# Designing a minibinder against UPF0235 protein COA52_14510

The target is UPF0235 protein COA52_14510, from Alphaproteobacteria.

Target sequence: MAADDHSDLRLFIGDSRAFNLRVTPNASANKIKLDNGSGRVSTPNSPGDSSGKPDDEKILRIYVTCAPEDGKANKAVIKLLAKALGVPKSGLQVIRGHKSRTKTIAFL

Starting binder: DFLEILKINRRIVADMLDDFEKGGKKASPKNIRFLKILLSNLDRLIPELSKASSPKAYKEFLKENYDDEKDFAKSLKSQEAIIKSIKEEQ

Folding the sequences together gives this model.
Amino acid sequence: MAADDHSDLRLFIGDSRAFNLRVTPNASANKIKLDNGSGRVSTPNSPGDSSGKPDDEKILRIYVTCAPEDGKANKAVIKLLAKALGVPKSGLQVIRGHKSRTKTIAFL
Amino acid sequence: DFLEILKINRRIVADMLDDFEKGGKKASPKNIRFLKILLSNLDRLIPELSKASSPKAYKEFLKENYDDEKDFAKSLKSQEAIIKSIKEEQ
Repeated sequence: MAADDHSDLRLFIGDSRAFNLRVTPNASANKIKLDNGSGRVSTPNSPGDSSGKPDDEKILRIYVTCAPEDGKANKAVIKLLAKALGVPKSGLQVIRGHKSRTKTIAFL
Repeated sequence: DFLEILKINRRIVADMLDDFEKGGKKASPKNIRFLKILLSNLDRLIPELSKASSPKAYKEFLKENYDDEKDFAKSLKSQEAIIKSIKEEQ
């Protein structure tokens, strides 16, 4: 709930007409989350979990319920972003990472 | 009426950009760039929707840009909230 506020997504996008995001398909719900990137699964008994990743960098994470194949995740990501950003789907494009969970989206 | 909402939002966005360009108000470069993206989208969508006079043409407009009216309405509510948020930062 608290992570569903989309009003500040434009601040994350920065000065360019393109931005990076991380996609999790097969999720329980469609959602957009800005977080610190601290949500990775840690290894057992090893405390090196907090090293190597800056705490102040935010990561745009997109969760989609659909399966990852046949471009379904890309379409679901574009649809979700269009609704959250107040832009048409036709104004967004995946320009990099079509088959990767790390994708680059451009405004057309 | 969605067409009228698009026209109102386009006017608000254009007026905001004009105010920022004249140097009377401060705005972040991120906000200026996003308003320009919105203006560009609205300048394309308004004539497209205006020309979509048949039910078939309207359905094709929705499918290409929003999928359906529910998503169109939600996208416009998000657009209005973002415009308001940018105004309040001034």

Every structure and binding effect described here is computed, not measured.

## Design 1

The binder changes P to L at position 29, away from the interface, and I to T at 82, which packs against target L85. It is predicted to bind worse than its parent, the starting sequence. L29 makes no steady contact, while T82 leaves L85 and only grazes target R10. Lost hydrophobic packing may contribute.

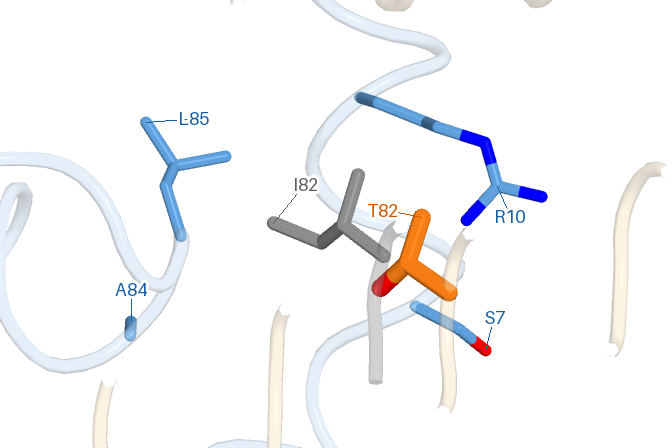
I to T at 82 near target R10 and L85, with the old side chain gray, the new one orange and target residues blue. Here and below, any dashes link polar atoms that lie close in one sampled model; the text counts only contacts that most of the models share.

## Design 2

N to Q at position 31 alters a hydrogen-bond partner of target R10. S to V at 78 replaces a serine that bonds to the target's K83 backbone and touches A84. The pair comes out far behind in the prediction, with no reliable pose. Valine lacks serine's hydroxyl, but either change could be responsible.

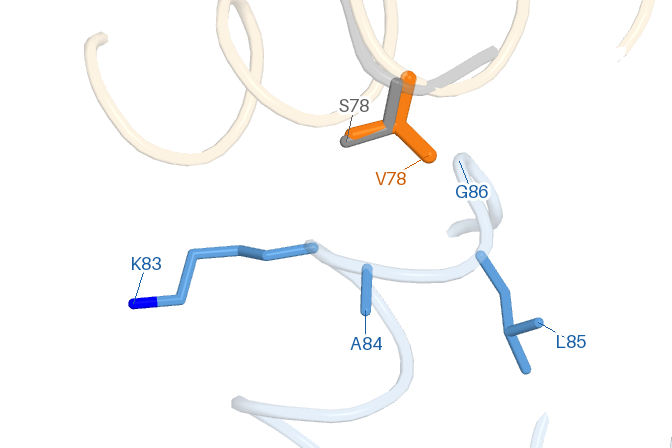
S to V at 78, overlaid on the parent's pose beside target K83 and A84.

## Design 3

Next come E to M at position 64, which brushes target K89 and S90, and S to L at 75, which hydrogen-bonds to the backbone of target A82 and V87. This design is predicted to bind much worse. M64 stays peripheral. L75 rests on target G86 and V87, perhaps too little packing to repay the lost bonds.

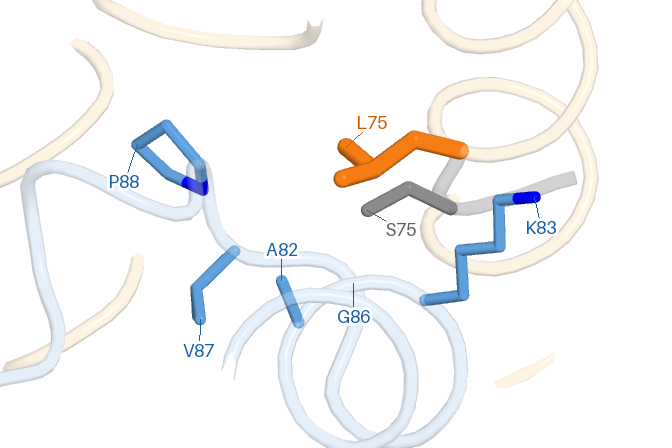
S to L at 75 beside target A82, G86 and V87.

## Design 4

R to N at position 33 removes a salt bridge to target D15, and S to I at 75 replaces the serine bonded to target A82 and V87. The design comes out ahead in the prediction and becomes the parent. N33 still touches D15 and bonds to the backbone of target G14 and S16. I75 covers target A82, K83, G86 and V87, more broadly than leucine did. Either fit could explain the gain.

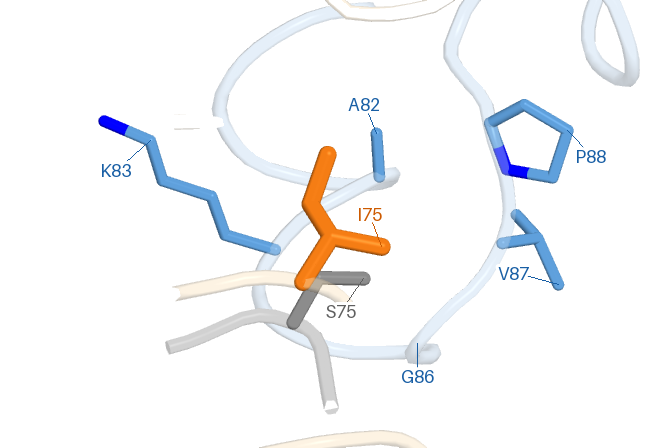
S to I at 75 with target A82, K83, G86 and V87.

## Design 5

I to D at position 37 replaces a contact with target F107. N to D at 65 alters a residue that bonds to target S90 and, backbone to backbone, to K89. The result is predicted to bind far worse, and its placement is uncertain. Putting a charge against an aromatic ring is plausibly costly, though position 65 may matter too.

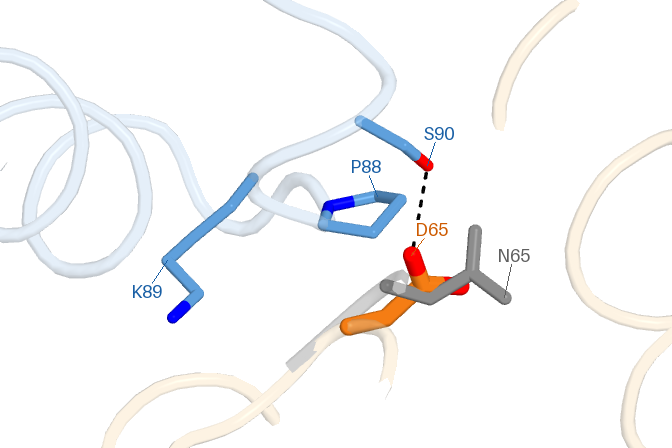
N to D at 65 near target P88, K89 and S90.

## Design 6

This design combines Y to H at position 66, Q to S at 79 and I to V at 86. The tyrosine leans on target P88, the glutamine bonds to the target's G86 backbone, and the isoleucine skims target R10. It falls far behind in the prediction, without a dependable pose. The side chains all shrink and may no longer reach their partners.

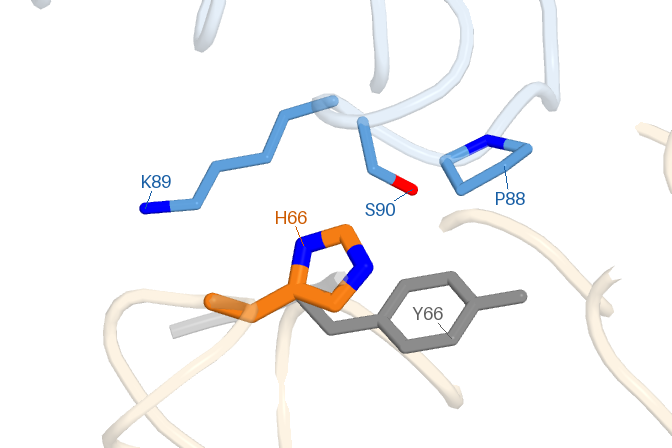
Y to H at 66, superimposed on the parent's pose near target P88.

## Design 7

The changes are I to T at position 37, R to H at 44 and S to K at 78. The old residues respectively touch target F107 and hydrogen-bond to S90 and the K83 backbone. The variant is predicted to bind worse. T37 keeps F107 and bonds to target R17, but H44 disengages and K78 merely lies against target A84 and G86. The lost hydrogen bonds may outweigh the new one.

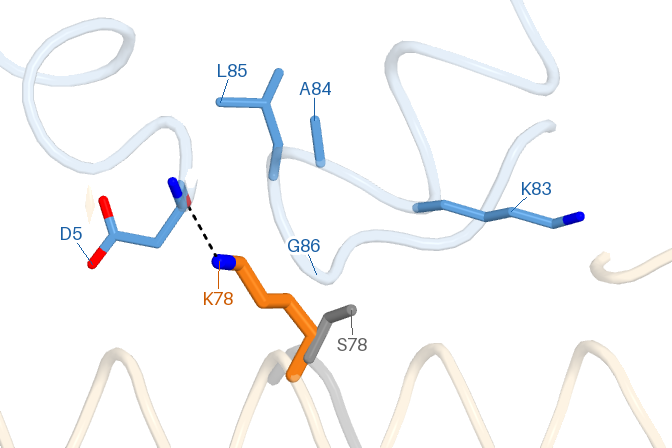
S to K at 78 beside target K83, A84 and G86.

## Design 8

N to D at position 65, by target K89 and S90, is paired with D to E at 67, which forms salt bridges with target K79 and K89. The prediction puts this well behind the parent. D65 still bonds to S90, but its backbone pairing with K89 disappears, as do the salt bridges at 67. Both changes keep or add negative charge near lysines, so geometry seems to matter more than charge alone.

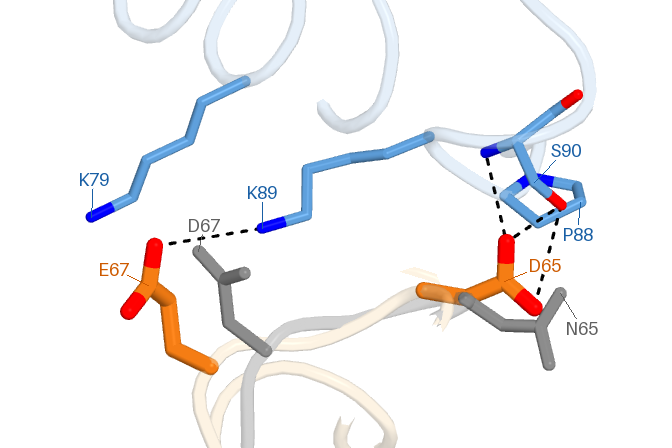
N to D at 65 and D to E at 67, with target K79, K89 and S90.

## Design 9

Residues that all pack against target P88 change together: N to H at position 41, L to Q at 45 and Y to D at 66. The design is predicted to bind much worse. H41 and Q45 still touch P88, and H41 gains a bond to the target's L108 backbone. D66 leaves the proline and bonds through its backbone to target K89. The proline ring probably prefers less polar cover.

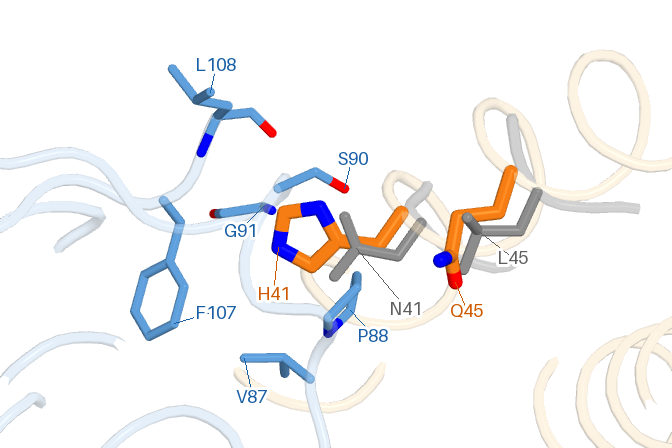
N to H at 41 and L to Q at 45 around target V87, P88 and L108.

## Design 10

Here we have K to A at position 30, F to M at 34 and S to T at 78. The lysine touches target L11 and G14, the phenylalanine touches R10, L85 and F107, and the serine bonds to the K83 backbone. This combination is predicted to bind better and is the new parent. A30 retains G14, and M34 retains R10 and L85. T78 keeps the hydrogen bond while packing along target K83 through G86. Its added methyl is an attractive explanation, but the changes are not tested separately.

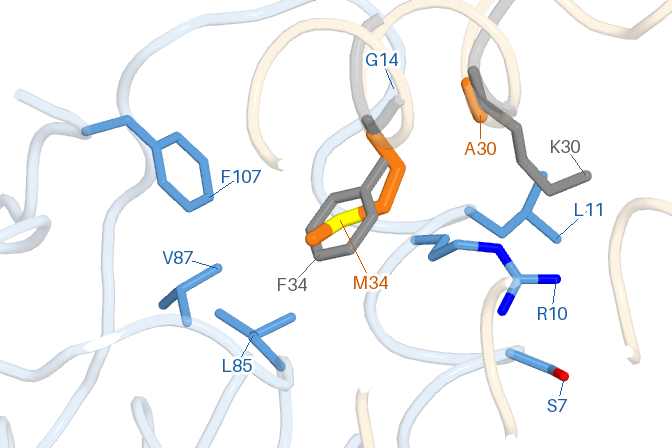
F to M at 34 and K to A at 30, with target R10, L11, G14 and L85.

## Design 11

I to L at position 37 varies the contact with target F107. R to P at 44 replaces a partner of target S90 and L108, and D to E at 71 lengthens an acid paired with target K79 and K83. The design comes out behind in the prediction. L37 keeps F107, P44 loses contact, and E71 touches K79 without either salt bridge. Those losses, or proline's strain on the helix, could account for it.

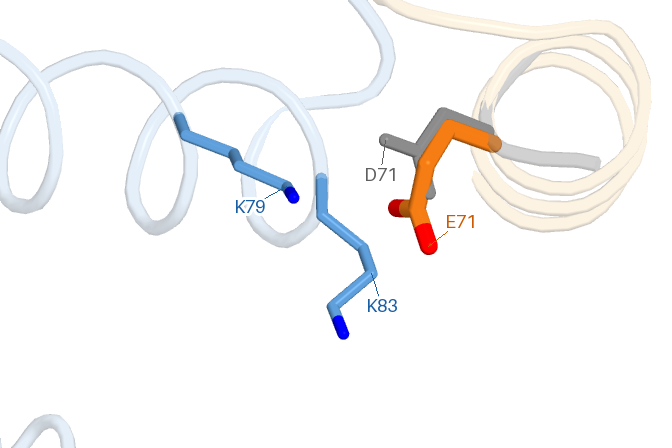
D to E at 71 near target K79 and K83.

## Design 12

E to R at position 64 and A to E at 81 alter residues that only graze the target, at K89 and S90 and at H6 respectively. Predicted binding is about the same, so the parent stays. Both new side chains remain marginal, probably leaving their charges in solvent.

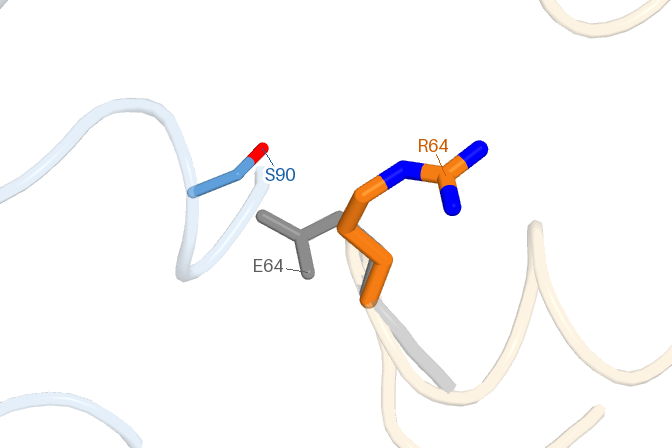
E to R at 64 near target S90.

## Design 13

The changes are K to E at position 63, K to E at 74 and I to V at 82. Residue 63 bonds through its backbone to target K89, residue 74 sits against the like-charged target K83, and residue 82 touches target H6 and L85. The prediction comes out roughly level. E63 keeps its bond and E74 forms a salt bridge with K83, while V82 loses L85. The effects may cancel, or all be small.

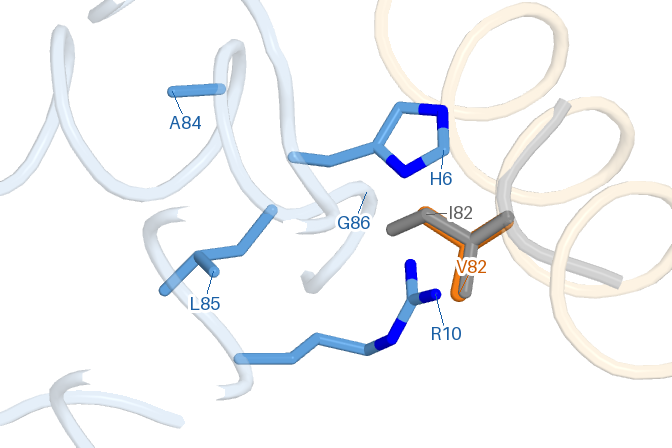
I to V at 82 with target H6 and L85.

## Design 14

N to R at position 33 and M to F at 34 restore starting residues, replacing contacts with target G14 through S16 and with R10 and L85. K to P at 74 removes the lysine beside target K83. This is predicted to bind far worse. F34 keeps methionine's partners, but R33 approaches the like-charged target R17 and P74 makes no lasting contact. Proline may also distort its helix, as neighbouring binder residues D71 and I75 lose contacts.

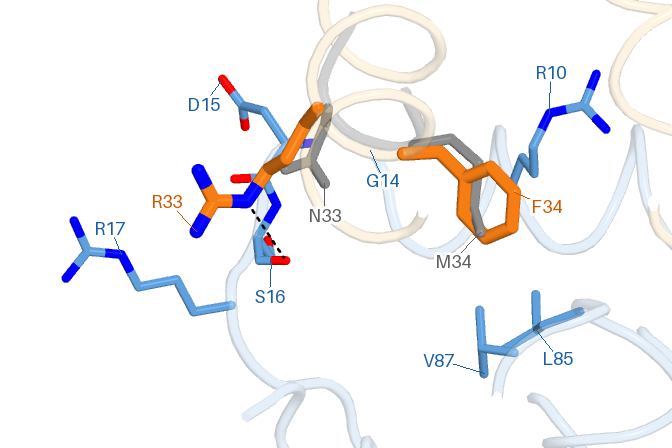
N to R at 33 and M to F at 34, with target R10, D15, R17 and L85.

## Design 15

E to A at position 64 and K to M at 74, near target K89 and K83 respectively, accompany I to L at 75, which covers target A82, K83, G86 and V87. The variant trails the parent in the prediction. A64 stays peripheral, M74 disengages and L75 keeps only K83 and G86. Binder T78 also loses its hydrogen bond. As in design 3, leucine seems a poor shape here.

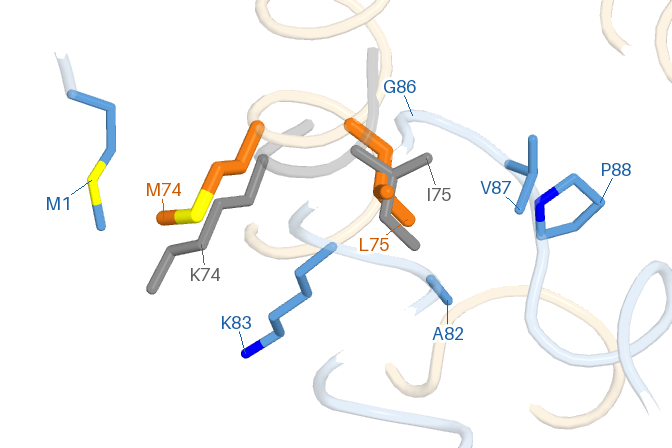
I to L at 75 and K to M at 74 near target A82, K83 and G86.

## Design 16

I to Y at position 82 replaces packing on target H6 and L85, and I to G at 86 removes a side chain lying against target R10. The pair is predicted to bind worse. Y82 reaches R10 and bonds to the L85 backbone, but position 86 loses contact and binder E89 loses its salt bridge to R10. Glycine may loosen the helix end.

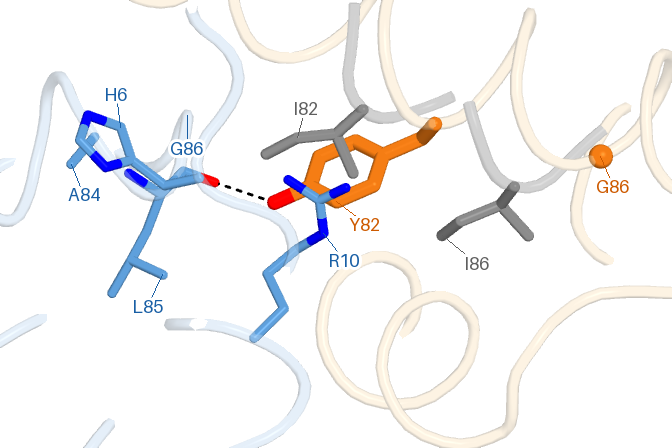
I to Y at 82 and I to G at 86 beside target H6, R10 and L85.

## Design 17

E to D at position 64 shortens the acid on the fringe of target K89 and S90. S to N at 85 changes a hydrogen-bond partner of target R10. Predicted binding hardly moves. D64 remains marginal, while N85 keeps R10 and adds target S7. An exposed hydrogen bond may gain little over one to water.

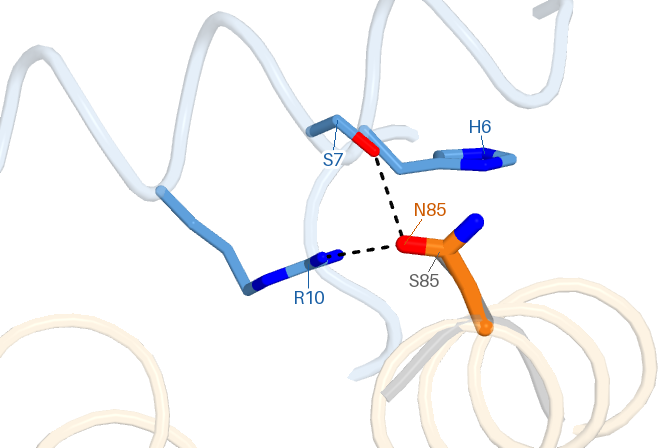
S to N at 85 with target S7 and R10.

## Design 18

D to G at position 67 removes salt bridges to target K79 and K89, while I to T at 75 shrinks the residue spanning target A82, K83, G86 and V87. The design about ties with the parent in the prediction and is not kept. G67 only brushes K89, and T75 keeps G86 and V87. New contacts between binder N65 and target S90 may compensate, but the contacts do not fully explain this tolerance.

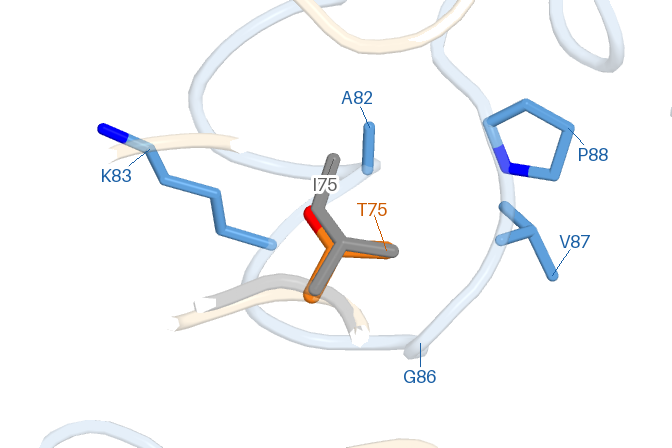
I to T at 75 beside target A82, G86 and V87.

## What this target wants

Design 10 is the best overall and is predicted to bind far better than the start, with a confidently modelled interface. It carries K to A at position 30, R to N at 33, F to M at 34, S to I at 75 and S to T at 78.

Final binder: DFLEILKINRRIVADMLDDFEKGGKKASPANINMLKILLSNLDRLIPELSKASSPKAYKEFLKENYDDEKDFAKILKTQEAIIKSIKEEQ

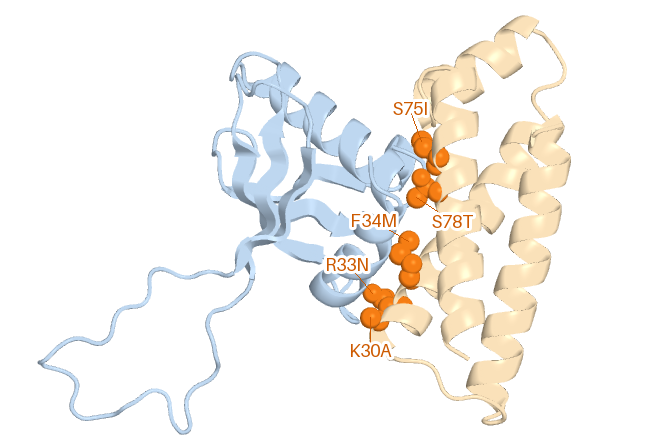
The final complex, with the target pale blue, the binder pale orange and side chains that differ from the start as orange spheres.

These preferences are inferred, since changes always come in groups. Along target A82 through V87, the predictions favor β-branched binder residues: isoleucine at 75, where threonine also seems tolerated, and threonine at 78, which both packs and bonds to the backbone. Q79 adds another backbone bond.

They also favor nonpolar cover for target L85 and F107 from binder M34, I37 and I82, and for target P88 from binder L45 and Y66. Asparagines at 33 and 65 suit the target's loop backbone and S90, which binder R44 also reaches. Target R10 takes polar partners at binder positions 31, 85 and 89, and the target's lysines pair with aspartates at 67 and 71, although the one at 67 appears dispensable. Position 64 seems permissive.

The predictions argue against leucine at 75, valine or lysine at 78, aspartate at 65, replacing R44 or Y66, and putting proline or glycine into the contacting helices.